The target was a bacterial HTH asnC-type domain-containing protein, with this sequence: MDKIDRQILTILSQNSKLTNKEIGAIIHLTGQAVGNRIAHLQQNGTIQRFKIEIKYSQTQFIRVFMDSNKYKDFEHFANAYQEVTAVYKVSGQACYLLVSHFAGNTLAEFIEALSKWARYSVETVIADKTVPVKIDDSFTN

The binder was a nanobody, which started out as: EVQLVESGGGLVQAGGSLRLSCVASGITLSSSPVAWYRQPPGNERDWVATINRQYVSTADSVKGRFTVSRDNAKNTLYLQMNSLEPEDTATYYCWDMYRVIWGQGTLVTVSS

Modelled complex:
């Protein structure tokens, strides 16, 4: 992946609705040249998919501590909930870290089901203190 | 009493089709994540597909051949199996993942 590809990825990460011509105007390429590079990045798997950033009303980080060897079954259980947007198998004391967005009573219902699988801890986000990170210079040098 | 009862298994030739049913009683399936699993002879059980509300996920090994659906009025989960292969031979189970309740299973045998 060269410098031009990294510039394209940076631009798309900030606004993926820009046209190939608009991207080309920023980085001094034709729209066709941009389009060819994006198609290659998709074909080789560097661009996995296009997504949107959603503001959720609630966010939880749930650590899962398995006492059984039913890891694959647990993964299918956790992935069955659309409110669970990430399932990470992690190193350390926990077996999994879930990122979830349950609201109202649905968290309690999920936790009741989860307790039949594993021990857990739930951390509900009180406030998001993230400062947005620009990724332009990290790709160029 | 809470029960899940699978049916529709049997012997079928390779390339054939079957539709499995899982009828629930004592619970309502419509808001639970429910799944199909299978256990091939002499092997551990494998996940086949899950439906939760409107969302379906399917194991790669059966994607495009098997379809999961649910009829909420009949409280029934279905597995439509097409283009069956001998490797699909297994006992098929339905599973309420919220309550952790299994059915008794239905045997599918695919002859070559």
């Amino acid at each position: 992946m060269d410098k031009i590809d990294r510039q394209i990825l940076t631009i798309l990460s900030q606004n993926s609705k820009l046209t190939n011509k608009e991207i080309g105007a920023i980085i001094h390429l034709t729209g066709q040249a941009v389009g060819n590079r994006i198609a290659h990045l998709q074909q080789n798997g560097t661009i996995q998919r296009f997504k949107i950033e959603i503001k959720y009303s609630q966010t939880q980080f749930i650590r899962v501590f398995m006492d059984s060897n039913k890891y694959k079954d647990f993964e299918h259980f956790a992935n069955a909930y659309q409110e669970v947007t990430a399932v990470y198998k992690v190193s350390g004391q926990a077996c999994y870290l879930l990122v979830s967005h349950f609201a109202g009573n649905t968290l309690a219902e999920f936790i009741e089901a989860l307790s039949k699988w594993a021990r857990y801890s739930v951390e509900t986000v009180i406030a998001d203190k993230t400062v947005p990170v620009k990724i332009d210079d990290s790709f160029t040098n | 009493e809470v029960q899940l009862v699978e049916s529709g298994g049997g012997l079928v030739q390779a390339g054939g089709s079957l539709r499995l049913s899982c009828v629930a009683s004592g619970i309502t399936l419509s808001s639970s994540p429910v799944a199909w699993y299978r256990q091939p002879p002499g092997n551990e059980r494998d996940w086949v597909a899950t439906i939760n509300r409107q969302y379906v996920s399917t194991a790669d090994s059966v994607k495009g051949r098997f379809t999961v659906s649910r009829d909420n009025a009949k409280n029934t989960l279905y597995l439509q199996m097409n283009s069956l292969e001998p490797e699909d031979t297994a006992t098929y189970y339905c599973w309420d993942m919220y309550r952790v309740i299994w059915g008794q299973g239905t045997l599918v045998t695919v002859s070559s």

Residues are numbered sequentially along each chain, not by an antibody scheme. The site on the target comprised a helical stretch bearing D73, H76, F77, N79 and A80, the loop from Y81 to E83, and another helical stretch bearing A113, K116 and W117. The nanobody met it with all three CDRs and with framework residues Y37 and W47.

Every structure and every verdict on binding here came from computation, not experiment. Each variant made one replacement in the parent sequence, meaning the best design up to that point.

## V100L

We began in the binder's CDR3, replacing V100, which rested against target K116, with leucine. The modelled interaction got stronger. Leucine kept that contact and also reached target W117, so its extra length probably let it cover more nonpolar surface. This variant became the parent sequence.

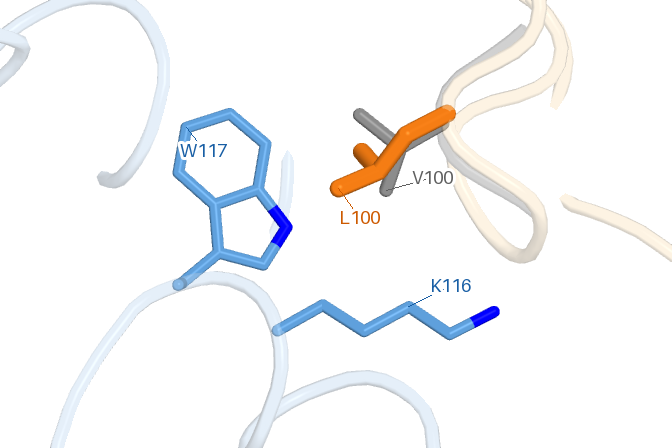
V100L is shown beside target K116 and W117, with the old side chain in gray, the new one in orange and target residues in blue. Only one of the repeated predictions is pictured each time, with dashes for its possible hydrogen bonds; only those that persist from model to model count as bonds in the text.

## Y55T

In CDR2, binder Y55 lay against Q82 in the target loop. Its replacement with threonine was predicted to be tolerated, with no real gain. The small hydroxyl side chain hydrogen-bonded to Q82, apparently a fair exchange for the ring's packing. The parent sequence kept its tyrosine.

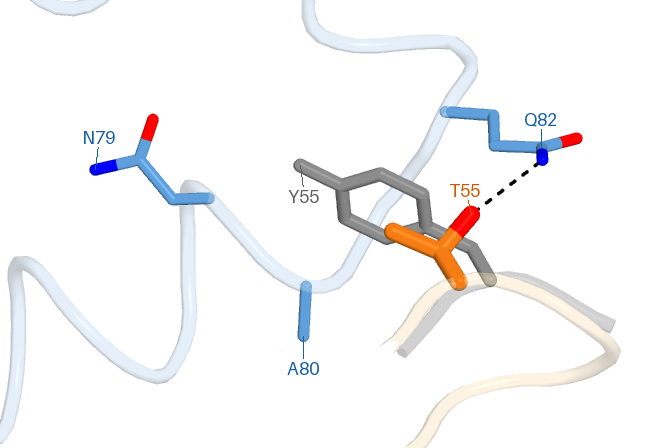
Y55T is shown with target N79, A80 and Q82.

## Q54G

Next door, binder Q54 only grazed target Q82, and glycine removed its side chain altogether. The calculation was indifferent. G54 had no lasting contact with the target, which suggested that the glutamine had contributed little. The replacement was not kept.

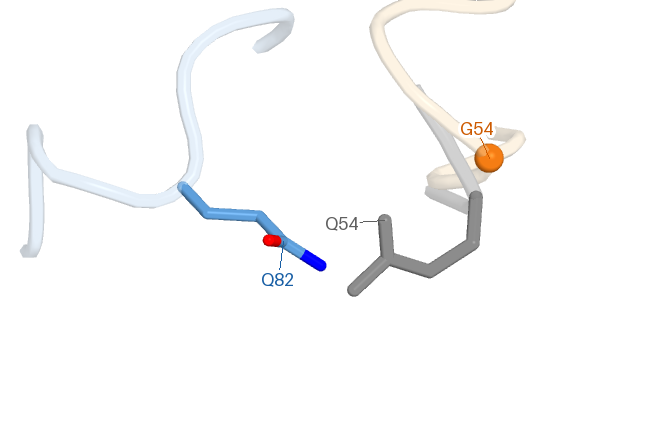
Q54G is shown near target Q82.

## Q54Y

The same glutamine, at the fringe of target Q82, was then replaced with tyrosine. This was predicted to be severely damaging, and the variant was dropped. The complex could not be modelled with confidence, so there were no contacts to interpret. Perhaps a position that could spare its side chain still had no room for a bulky ring.

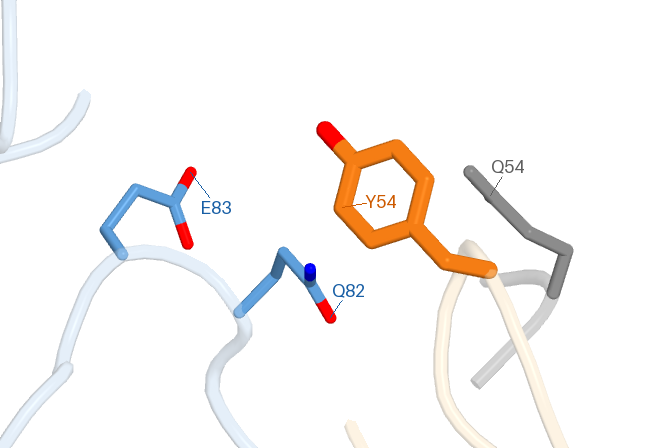
Q54Y is shown with target Q82 and E83.

## L100W

Back in CDR3, binder L100, lying across target K116 and W117, became tryptophan. The modelled interaction was essentially unchanged. The indole touched the same residues, so leucine may already have covered the useful surface. Leucine stayed.

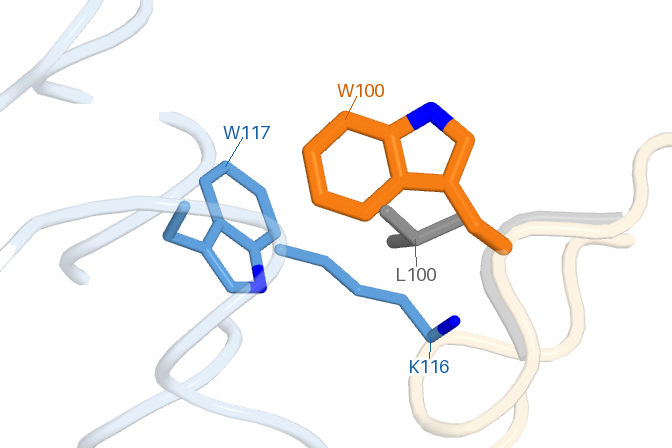
L100W is shown against target K116 and W117.

## M97Y

Binder M97, also in CDR3, nestled against the target's H76 and F77. Its replacement with tyrosine was disfavored by the calculation and was not kept. Yet tyrosine held those contacts and added target W117, while binder P33 picked up target A80 and binder Y98 packed against target E112. The contacts did not explain the loss, though a rigid ring might fit among these aromatics less comfortably than flexible methionine.

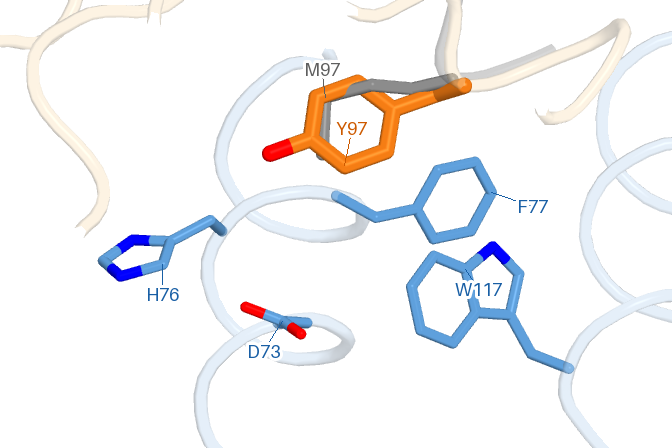
M97Y is shown among target D73, H76, F77 and W117.

## Y55K

This variant replaced binder Y55, the CDR2 ring leaning on target Q82, with lysine. The change was predicted to be advantageous. Lysine still lay along Q82 and also hydrogen-bonded to the backbone of target N79. Carbonyls near the end of a helix make good partners for an amine, and lysine's reach may have given it an opportunity that threonine lacked. K55 joined L100 in the parent sequence.

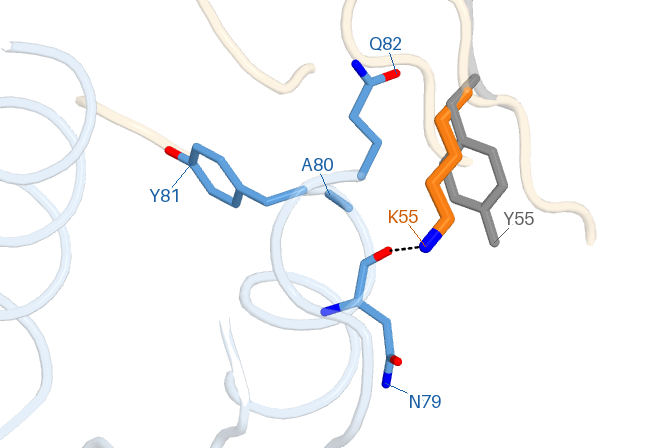
Y55K is shown with target N79, A80, Y81 and Q82.

## P33E

In CDR1, binder P33 sat against the ring of target Y81. Glutamate in its place was strongly disfavored by the calculation, and proline stayed. No reliable arrangement of the complex emerged. Plausibly, a longer, charged side chain was a poor substitute for a compact nonpolar one that also restrained the backbone.

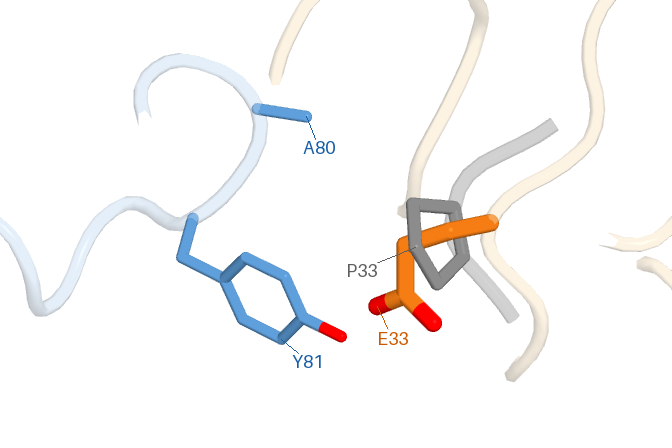
P33E is shown near target A80 and Y81.

## Y98M

In the parent sequence, Y98 of CDR3 hydrogen-bonded to target E112, rested on A113 and made a backbone hydrogen bond to K116. Its replacement with methionine was predicted to be harmless but no improvement, and was not kept. Of those contacts, only A113 remained. Meanwhile, binder P33 reached target F77, and binder M97 gained packing and a backbone hydrogen bond with target W117. These gains may have offset the losses.

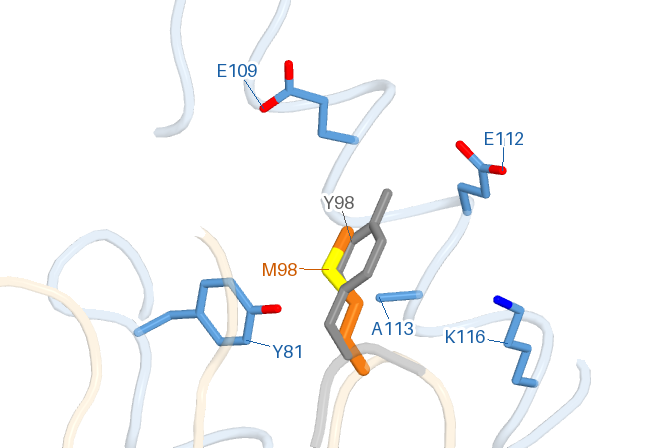
Y98M is shown with target Y81, E109, E112, A113 and K116.

## V34L

Binder V34, in CDR1, had no persistent contact with the target and was replaced with leucine. The modelled interaction got neither stronger nor weaker. Leucine did not engage the target either, as might be expected of a conservative change outside the contact surface. Valine was retained.

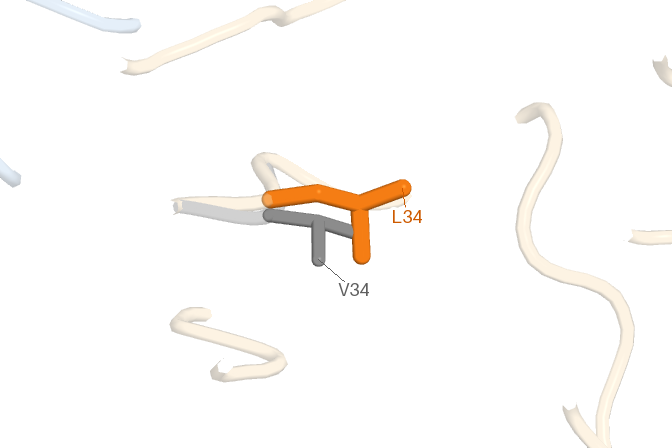
V34L is shown with no target residue close enough to be drawn.

## Y98Q

Binder Y98, with its contacts to target E112, A113 and K116, was next replaced with glutamine. The calculation rated this about level with the parent sequence, which stayed as it was. Like methionine, glutamine kept only A113, while binder P33 gained target F77 and binder M97 made the same new links to W117. Polarity at position 98 seemed to matter little.

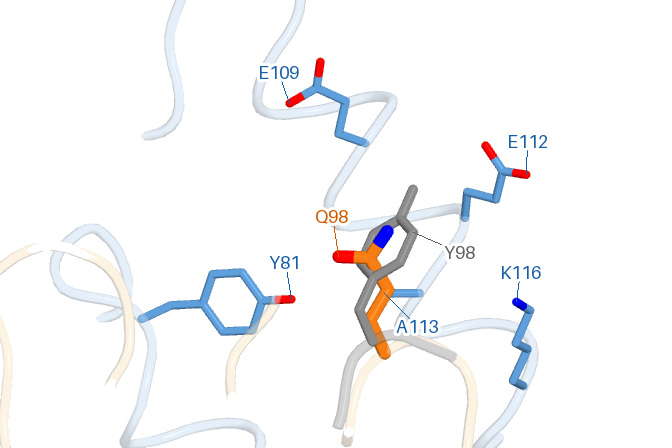
Y98Q is shown with target Y81, E109, E112, A113 and K116.

## Y98H

Histidine put a smaller ring in place of binder Y98, facing the same target residues E112, A113 and K116. It was predicted to be tolerated without benefit, and was not adopted. Again A113 was the remaining partner, and binder P33 and M97 made the same gains. The recurring pattern suggested that the shift came from losing tyrosine, whatever took its place.

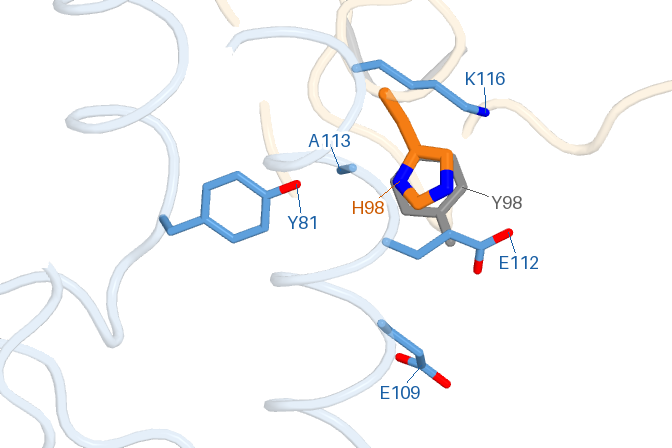
Y98H is shown with target Y81, E109, E112, A113 and K116.

## M97V

Here binder M97, in contact with target H76 and F77, was replaced with valine. This was predicted to be very harmful, and methionine stayed. The variant could not be placed on the target with any certainty. Being nonpolar was apparently not enough, and a short, branched side chain may have failed to reach the aromatic surface.

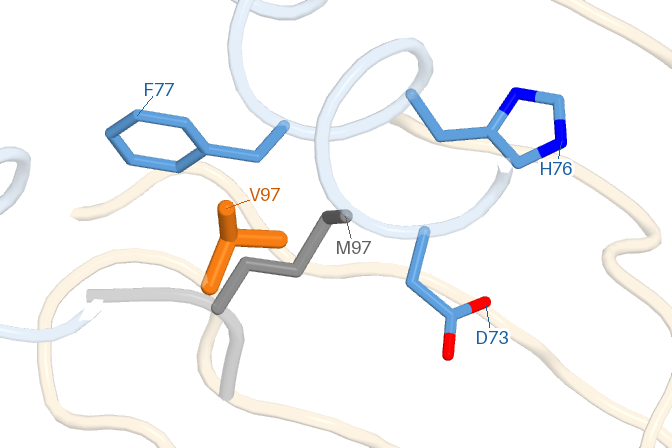
M97V is shown near target D73, H76 and F77.

## W95Y

Binder W95, at the base of CDR3, touched target D73 and W117. Its replacement with tyrosine left the modelled interaction about where it was. The smaller ring lost D73 and only brushed W117, so the contacts alone did not explain why it cost so little. The parent sequence kept tryptophan.

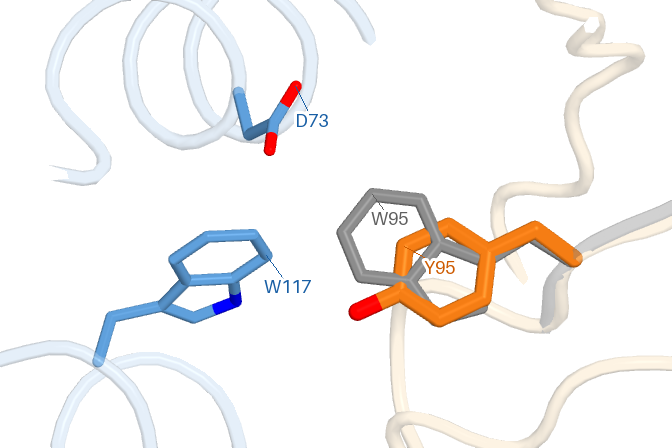
W95Y is shown with target D73 and W117.

## P33W

Binder P33, the CDR1 partner of target Y81, was then replaced with tryptophan. The modelled interaction got much weaker, and the variant was discarded. As with glutamate, no trustworthy complex was obtained. Since both a charged and an aromatic side chain fared badly, the likely requirement was proline's small size or its backbone shape.

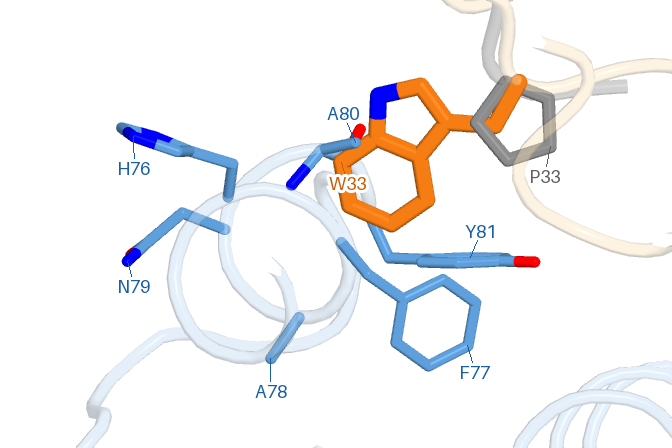
P33W is laid onto the parent sequence's pose, with target H76, F77, A78, N79, A80 and Y81.

## M97D

Aspartate brought a negative charge to the place where binder M97 met target H76 and F77. It was predicted to be highly damaging and was not kept. D97 retained F77 but lost H76. Binder W95 also let go of target D73 and W117, although binder P33 gained target A80. A short carboxylate was probably ill suited to an aromatic patch near the acidic D73. Taken with tyrosine and valine, this pointed to a need for length, flexibility and nonpolar character together.

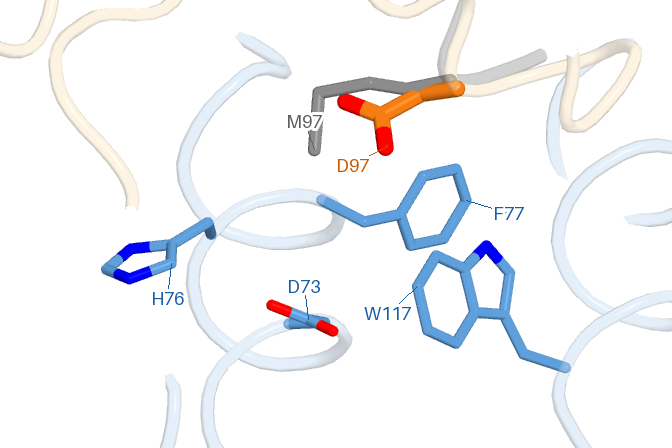
M97D is shown among target D73, H76, F77 and W117.

## Y98A

Alanine trimmed binder Y98 to a methyl group, removing the ring from beside target E112, A113 and K116. This replacement was favored by the calculation and entered the parent sequence. A98 made only glancing contact with target F77, Y81, A113 and K116, while binder P33 gained F77 and binder M97 gained packing and a backbone hydrogen bond with W117.

Those same gains had appeared with methionine, glutamine and histidine, so they could not by themselves explain the advantage. Perhaps alanine allowed the neighbors to settle without a larger side chain having to be accommodated.

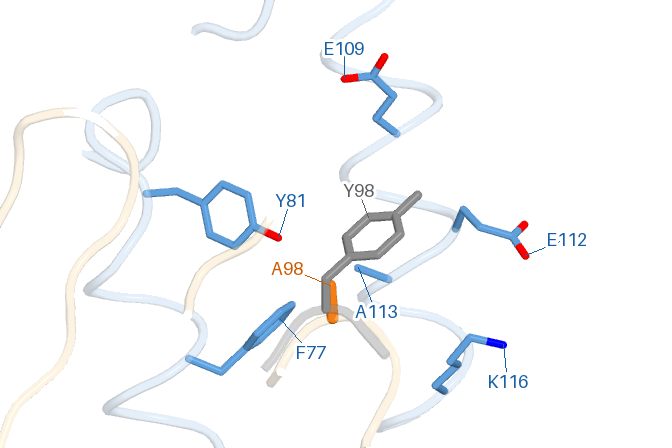
Y98A is shown with target F77, Y81, E109, E112, A113 and K116.

## N52H

In CDR2, binder N52 rested on target A80 and hydrogen-bonded to its backbone. Its replacement with histidine was predicted to be neutral. The hydrogen bond disappeared, but the ring lay against both A80 and Y81, and binder P33 also reached A80. Added packing plausibly made up for the lost bond, and asparagine stayed.

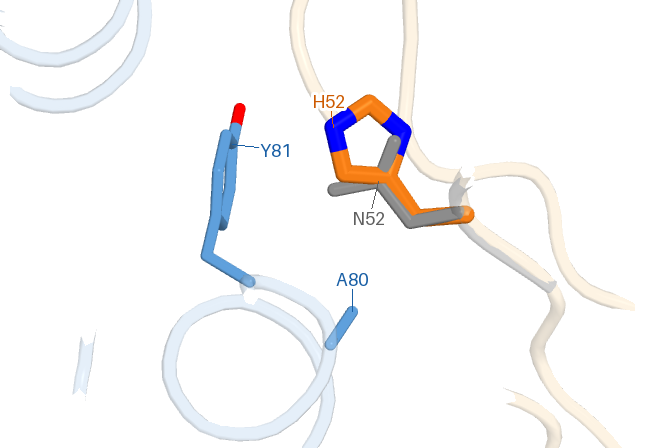
N52H is shown with target A80 and Y81.

## The design and its target

The best design carried V100L, Y55K and Y98A. It was predicted to bind far better than the starting nanobody, and its interface was modelled with confidence.

Its sequence was: EVQLVESGGGLVQAGGSLRLSCVASGITLSSSPVAWYRQPPGNERDWVATINRQKVSTADSVKGRFTVSRDNAKNTLYLQMNSLEPEDTATYYCWDMARLIWGQGTLVTVSS

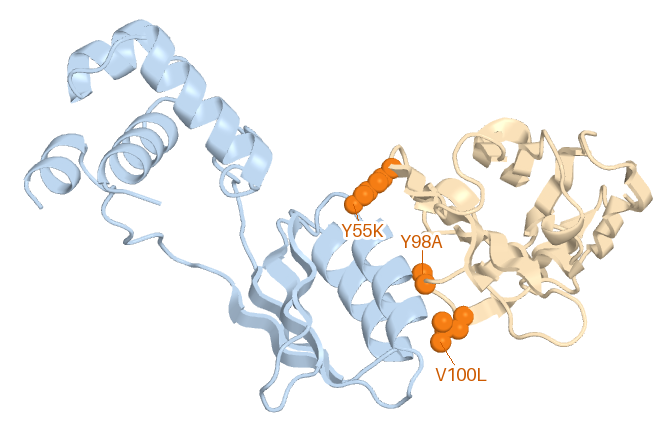
The whole final complex is shown with the target in pale blue, the binder in pale orange and the side chains that differ from the start as orange spheres.

The predictions favored close nonpolar coverage of the target's aromatic residues. That meant flexible methionine at binder position 97 against H76, F77 and W117, compact proline at 33 against F77 and Y81, and leucine at 100 across K116 and W117, where tryptophan added nothing. Position 95 accepted either tryptophan or tyrosine, and position 98 did best with little alanine.

Around that center, they favored lysine at binder position 55, reaching the backbone of target N79, and accepted asparagine or histidine at 52 beside A80. The binder's Y37 hydrogen-bonded to D73, its W47 lay against H76, and its R53 formed a salt bridge with E83, although none of these was tested by replacement.

What the predictions argued against was a large ring at binder position 54, glutamate or tryptophan at 33, and a short, charged or aromatic side chain in place of M97.